Mutations in a minibinder against a hypersensitive response-inducing protein

A histidine followed by two glycines, in a loop beside a stretch of β-strands, marked the site addressed on the hypersensitive response-inducing protein from Pleosporineae. All structures and binding outcomes described here were computed, not measured.

Target sequence: MQFFTTASLFAAAVASAAVMPRQETYTVFDVTNFSAECLSHGGACIYSFNVVQHNNGEFIPTECDNSVRGDGVLPALSNGQCKDSSRTFNVTKNADGTYTLSVTQPVTPSSDEEGSHTITADQIELNEDDQQVYVGPKNFTLQSAPSTISK

Starting binder, 94 residues: SRLVRDLRGLGEQYFAQVPNPEFQRLREEYFRLVREFDRAQRLSRRERRRAARRIIRALRRMRRVFRRAGGLTAHQRRSLEVLFRFAIEDLEAV

Modelled complex:
Amino acid sequence: MQFFTTASLFAAAVASAAVMPRQETYTVFDVTNFSAECLSHGGACIYSFNVVQHNNGEFIPTECDNSVRGDGVLPALSNGQCKDSSRTFNVTKNADGTYTLSVTQPVTPSSDEEGSHTITADQIELNEDDQQVYVGPKNFTLQSAPSTISK
Amino acid sequence: SRLVRDLRGLGEQYFAQVPNPEFQRLREEYFRLVREFDRAQRLSRRERRRAARRIIRALRRMRRVFRRAGGLTAHQRRSLEVLFRFAIEDLEAV
Repeated sequence: MQFFTTASLFAAAVASAAVMPRQETYTVFDVTNFSAECLSHGGACIYSFNVVQHNNGEFIPTECDNSVRGDGVLPALSNGQCKDSSRTFNVTKNADGTYTLSVTQPVTPSSDEEGSHTITADQIELNEDDQQVYVGPKNFTLQSAPSTISK
Repeated sequence: SRLVRDLRGLGEQYFAQVPNPEFQRLREEYFRLVREFDRAQRLSRRERRRAARRIIRALRRMRRVFRRAGGLTAHQRRSLEVLFRFAIEDLEAV
């Protein structure tokens, strides 16, 4: 009579493995020439990049930049402007010390397309003037939000 | 003051990078005007504002020359455009 205790332990382990979610993303935008830095003297920080929709034949990139008052520390930024475009961007400072760049484009009056990319803390360094500078890859893709496949 | 230090540092660090003789001549005059503004801090508000306006005019001339100058990267150009704008704004608030 030793069959009751071992079966429940294996069932619990299997159930834990079966709960792991599948994440599905697709590439929304391609970013090139990304830079982020705070300037010495004058209290300015600048975000700048180019963006196109991924794999849609777009040849002329949208220029997105914004400057903001800062004191050597890259700030969060909402509603960043893109030149001659309905695209906007945000930079979010996350609790874990990472930054998230997101670009949003209206698709219909009631829907937007959004892509994002997270910059790790090791991709931001202090320069010789103690100003924060992005030192990671200048080109990367912006991904759709992770989802279970239901849309 | 913090503004005087920033204007001095701007001239020494960023404006020095522009490889244009006309711009560098204007930069020499800019330093003179910053020294006059520094001295004007101990005078009347009218005199401080007058000195600030002289620097604004100098910055606007320098910006026009900078925009025509060659020998700058896109990164340097973007930085200088922001620094000119912020310096002029700070001086307008004097």

Helix 1 of the binder lay against that histidine, target H41. Helix 4 crossed target L39 and I46 and reached the charged target residues E37 and R69. Each trial mutated the best design so far, called the baseline, and was compared with it.

Trial 1. Q13N+R85K changed Q13 in helix 1, which rested on target H41 and hydrogen-bonded to H41 and D129, and R85 in helix 4, which hydrogen-bonded to target S67. Predicted binding came out far weaker than for the baseline. The variant could not be placed reliably on the target. The shorter side chains may have failed to reach their partners, but their effects were not separated.

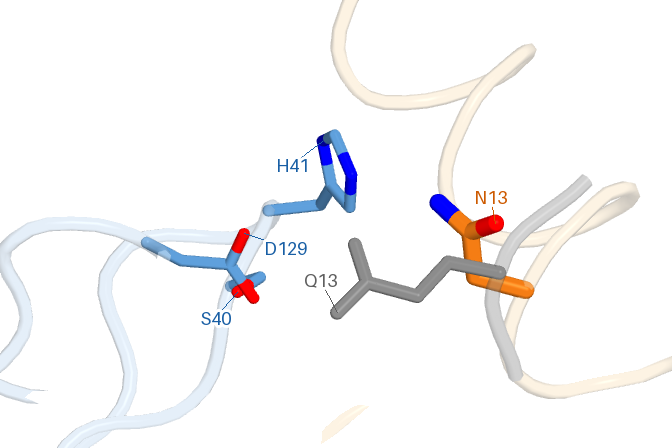
Q13N near target S40, H41 and D129, with the old side chain gray, the new one orange and target residues blue. Only one of the repeated predictions is pictured each time, with dashes for its possible hydrogen bonds; some don't hold up in repeat predictions, and the text doesn't count them.

Trial 2. D6E lengthened an acidic residue in helix 1 that only grazed target H41 and G42. Modelled binding showed a gain, and the variant became the baseline. E6 lay against H41 and hydrogen-bonded to the backbone of G42. The extra methylene probably brought the carboxylate within reach of the loop, where glycine leaves the backbone accessible.

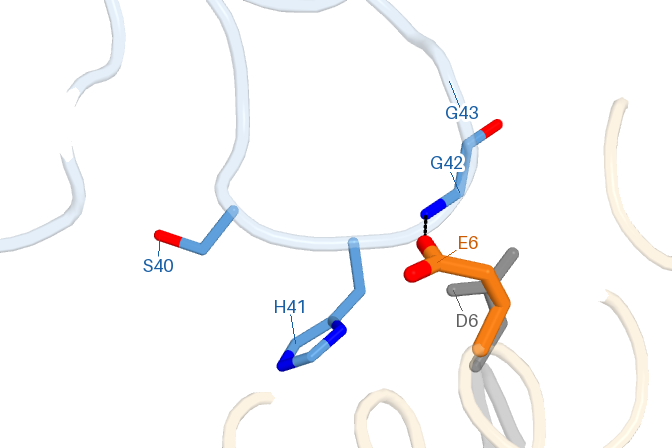
D6E beside target S40, H41, G42 and G43.

Trial 3. L10F replaced a helix 1 leucine that sat against target H41. The predicted outcome was a large loss of affinity. F10 contacted both H41 and G42, and binder E6 gained a hydrogen bond to H41. These added contacts did not explain the loss, although the ring may have been too bulky so near the loop.

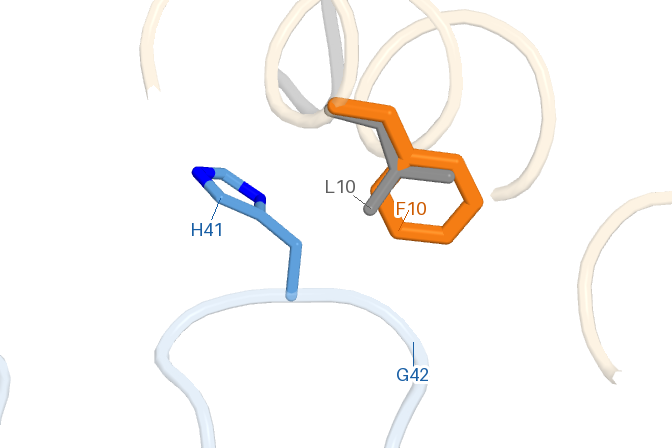
L10F beside target H41 and G42.

Trial 4. E6P+L10F altered two binder residues touching target H41, of which E6 also bonded to the G42 backbone. So mutated, the binder was expected to bind far less strongly. P6 still touched H41 but lacked the hydrogen bond, F10 met H41 and G42, and binder Y14 lost contact with H41. Proline can also distort a helix, but its share was unclear because L10F alone had been costly.

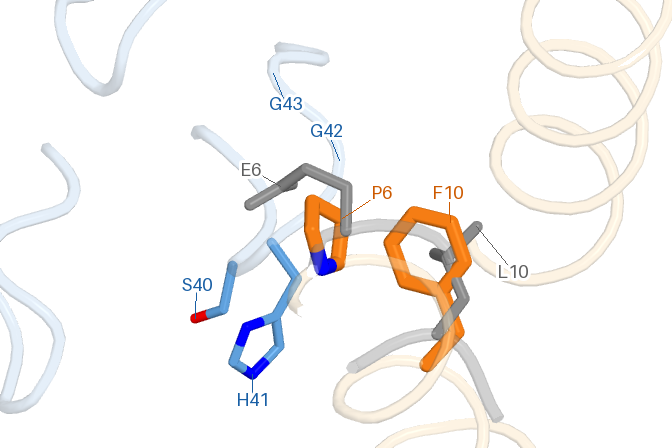
E6P+L10F with the target loop from S40 to G43.

Trial 5. L10T+A74K put a smaller, polar residue in place of the leucine against target H41, and a lysine at a helix 4 position without a persistent target contact. Predicted association was favored over the baseline, and both mutations were carried forward. K74 formed a salt bridge with target E63, T10 only brushed H41 and G42, and binder Y14 gained contact with target L39. Charge pairing and reduced crowding were both plausible causes, which this trial could not distinguish.

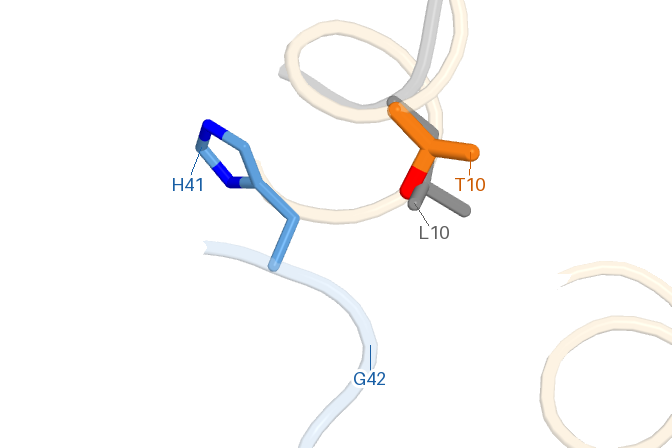
L10T near target H41 and G42.

Trial 6. A69S added a hydroxyl to a binder loop residue that had no lasting contact with the target. Computed binding came out about equal to that of the baseline, which was retained. S69 likewise found no partner, which probably accounted for the parity, although binder F86 lost a backbone hydrogen bond to target R69.

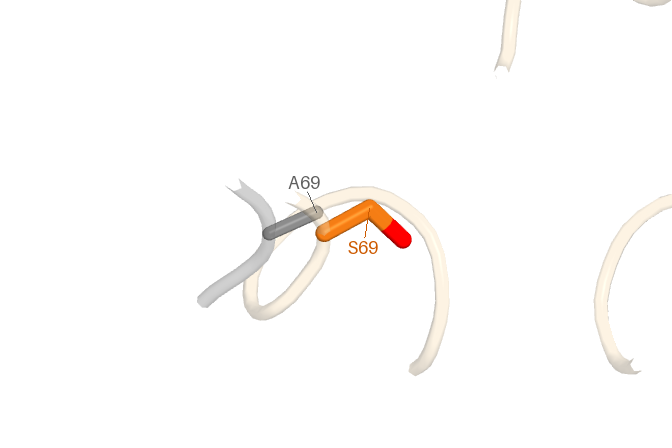
A69S, with no target residue close enough to be drawn.

Trial 7. G9R placed a long, cationic side chain in helix 1, where glycine had scarcely touched target H41. In modelled binding, the result was a large loss relative to the baseline. R9 lay against H41, so the contacts alone gave no explanation. Arginine may have crowded the loop or brought an unsuitable charge close to it.

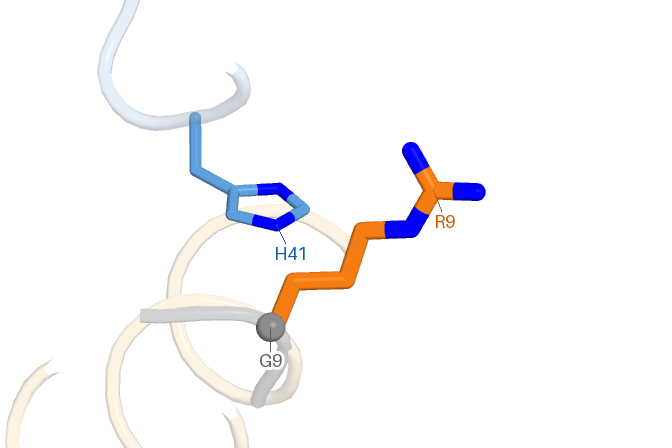
G9R beside target H41.

Trial 8. F86V removed a helix 4 ring that covered target G43, A44, S67, V68 and R69, at a position that also made a backbone hydrogen bond to R69. The predicted outcome was a gain of affinity, and V86 joined the baseline. Valine contacted G42 and R69 and preserved the hydrogen bond, while contact with target L39 shifted from binder S79 to V82. A compact side chain may have let the helix settle better despite covering less of the target.

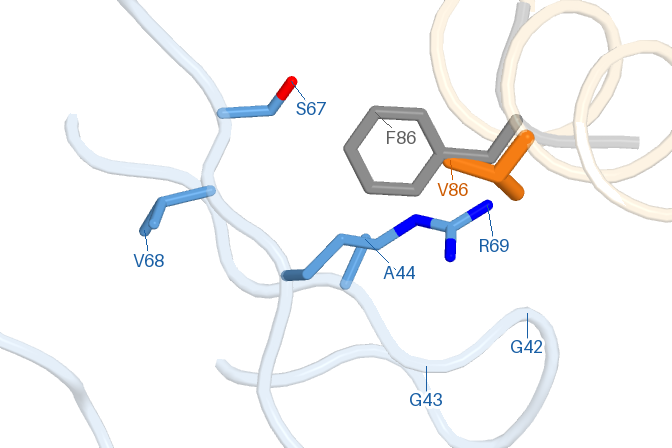
F86V among target G42, G43, A44, S67, V68 and R69.

Trial 9. S79I replaced a helix 4 serine in marginal contact with target E37, L39 and I46. The mutated binder was expected to bind about as strongly, and the baseline stood. I79 rested on L39, but binder Y14 and V82 both lost their contacts with it. The new hydrophobic contact apparently substituted for existing ones without a net benefit.

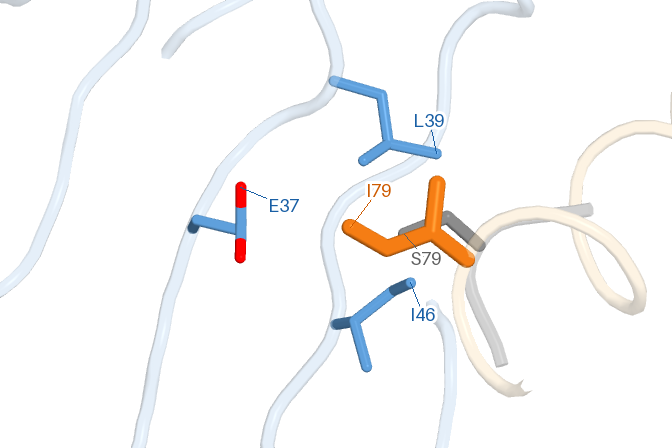
S79I near target E37, L39 and I46.

Trial 10. T10L restored the original leucine in helix 1, where threonine lightly touched target H41 and G42. Predicted association was strongly disfavored relative to the baseline. L10 merely grazed H41, a change in contacts too small to explain the result. The reversal did isolate position 10, suggesting that threonine's smaller size or polarity mattered in its own right.

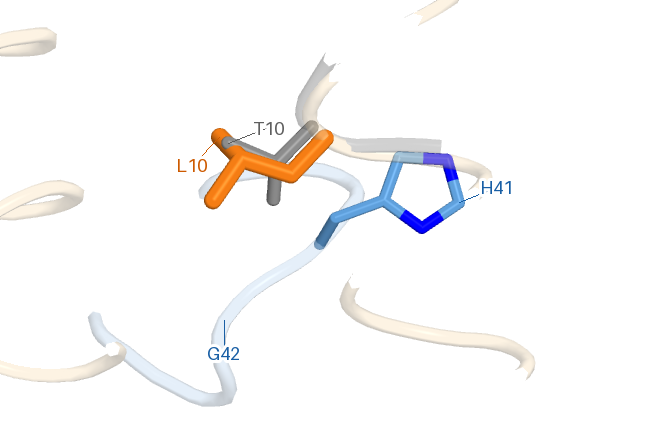
T10L near target H41 and G42.

Trial 11. T10L+V86W enlarged both T10, at the fringe of target H41 and G42, and V86, which contacted target G42 and R69. Predicted binding came out far weaker than for the baseline. No dependable arrangement of the complex emerged. Added bulk near the loop was a possible cause, but T10L alone could have accounted for the loss.

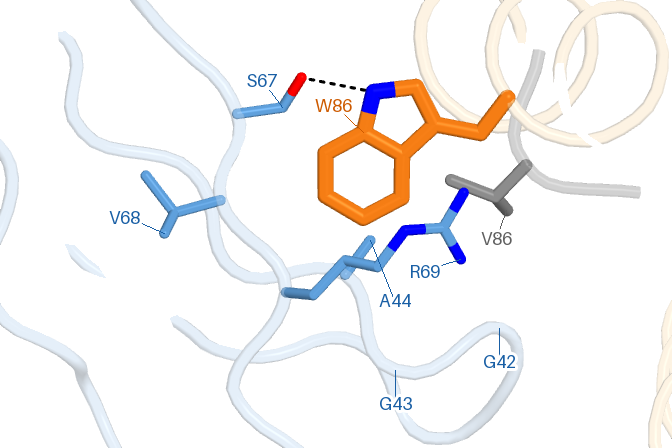
V86W with target G42 to A44 and S67 to R69.

Trial 12. E89Q+D90H removed the negative charges from two helix 4 residues, each salt-bridged to target R69. Computed binding showed a large loss relative to the baseline. The binder's placement was too uncertain for contacts to be assigned. Glutamine and histidine can form hydrogen bonds but cannot balance arginine's charge, so lost charge pairing was the likely cause. Neither mutation was tested alone.

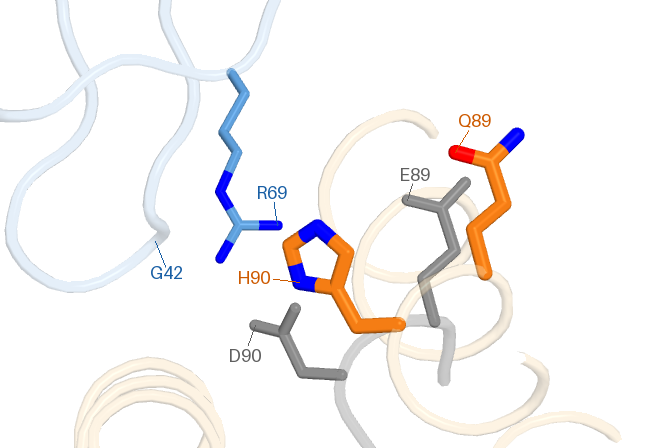
E89Q+D90H near target G42 and R69.

Trial 13. Y14I+K74T replaced the helix 1 tyrosine that lay across target L39, S40 and H41 and hydrogen-bonded to the S40 backbone, together with the helix 4 lysine paired with target E63. The predicted outcome was a large drop in affinity. The bound orientation was poorly defined. Isoleucine lacks the ring and hydroxyl, and threonine lacks the charge, so either or both could have been responsible.

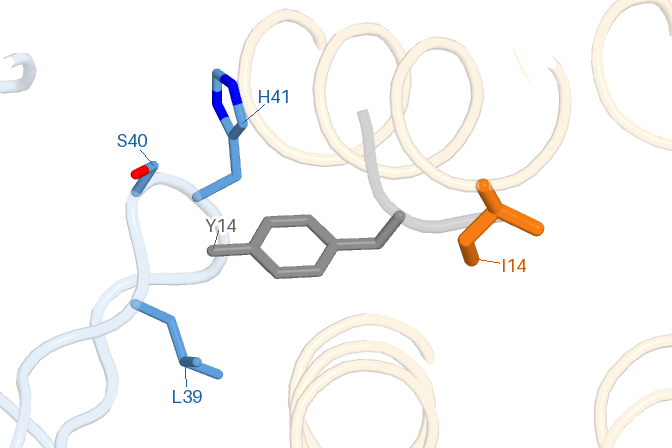
Y14I near target L39, S40 and H41, with the variant superimposed on the earlier design's pose.

Trial 14. Y14L+L83Y again removed the tyrosine spanning target L39 to H41, and enlarged a helix 4 leucine that touched target L39. This binder was expected to bind far less strongly than the baseline. No trustworthy contacts could be read from the complex. Loss of the hydrogen bond to target S40 or crowding around L39 may have contributed.

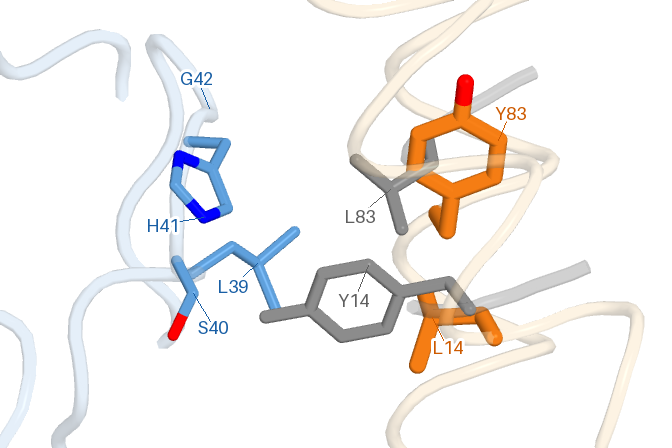
Y14L+L83Y with target L39, S40, H41 and G42.

Trial 15. V86W alone replaced the helix 4 valine that contacted target G42 and R69. Predicted association was strongly disfavored relative to the baseline. W86 covered G43, A44, S67, V68 and R69, as phenylalanine had, but lacked the backbone hydrogen bond, and binder E89 lost its salt bridge to R69. Contact with target L39 passed from binder V82 back to S79, and binder H75 came to rest on target E37. The large ring probably shifted the helix at the expense of its polar contacts with R69.

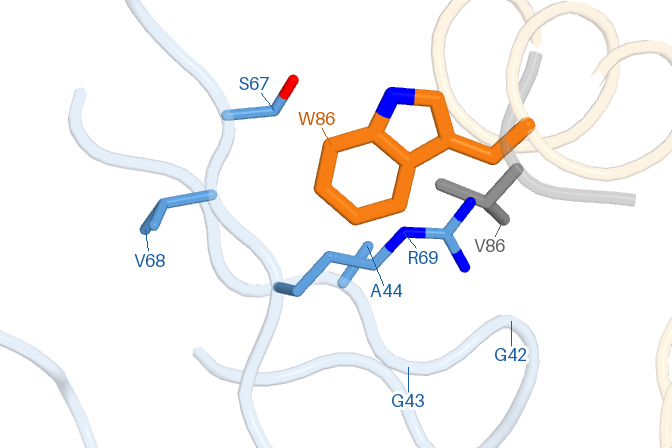
V86W among target G42, G43, A44, S67, V68 and R69.

The best design was the baseline set in trial 8, carrying D6E+L10T+A74K+F86V. Its predicted binding was far stronger than that of the starting binder, and its interface was modelled with confidence.

Final binder: SRLVRELRGTGEQYFAQVPNPEFQRLREEYFRLVREFDRAQRLSRRERRRAARRIIRALRRMRRVFRRAGGLTKHQRRSLEVLFRVAIEDLEAV

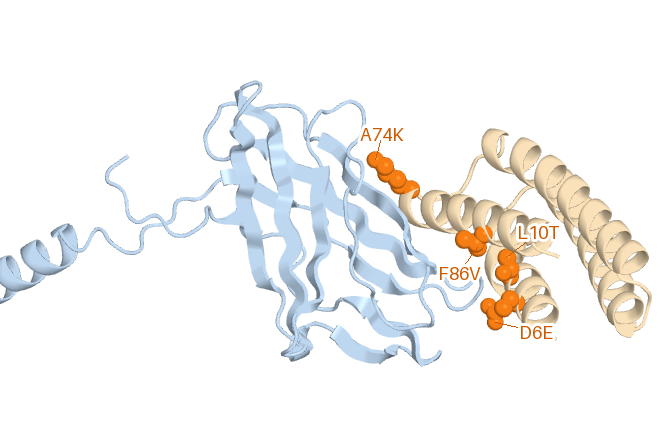
The whole final complex, with the target pale blue, the binder pale orange and the side chains that differ from the start as orange spheres.

On binder helix 1, the predictions favored specific contacts with the target's H41 loop and little bulk between them. Glutamate at position 6 reached the G42 backbone, glutamine at 13 hydrogen-bonded to H41, and tyrosine at 14 covered L39 to H41 while bonding to the S40 backbone. Glycine was preferred to arginine at binder position 9, and threonine to leucine at 10.

On binder helix 4, the favored design had a compact aliphatic center flanked by complementary charges. Binder V82 and L83 met target L39, V82 also met I46, and V86 sat against target G42 and R69. Binder K74 and R78 paired with target E63 and D65, respectively, while binder E89 and D90 paired with target R69. Binder H75 and R85 added hydrogen bonds to target E37 and S67. Support for positions 13, 14, 74, 83, 85, 89 and 90 came only from paired mutations, and positions 75, 78 and 82 were never varied.

The predictions argued against large side chains at binder positions 9 and 10, aromatic rings at 86, and removal of both acids facing target R69. Touching more of the target did not by itself improve predicted binding.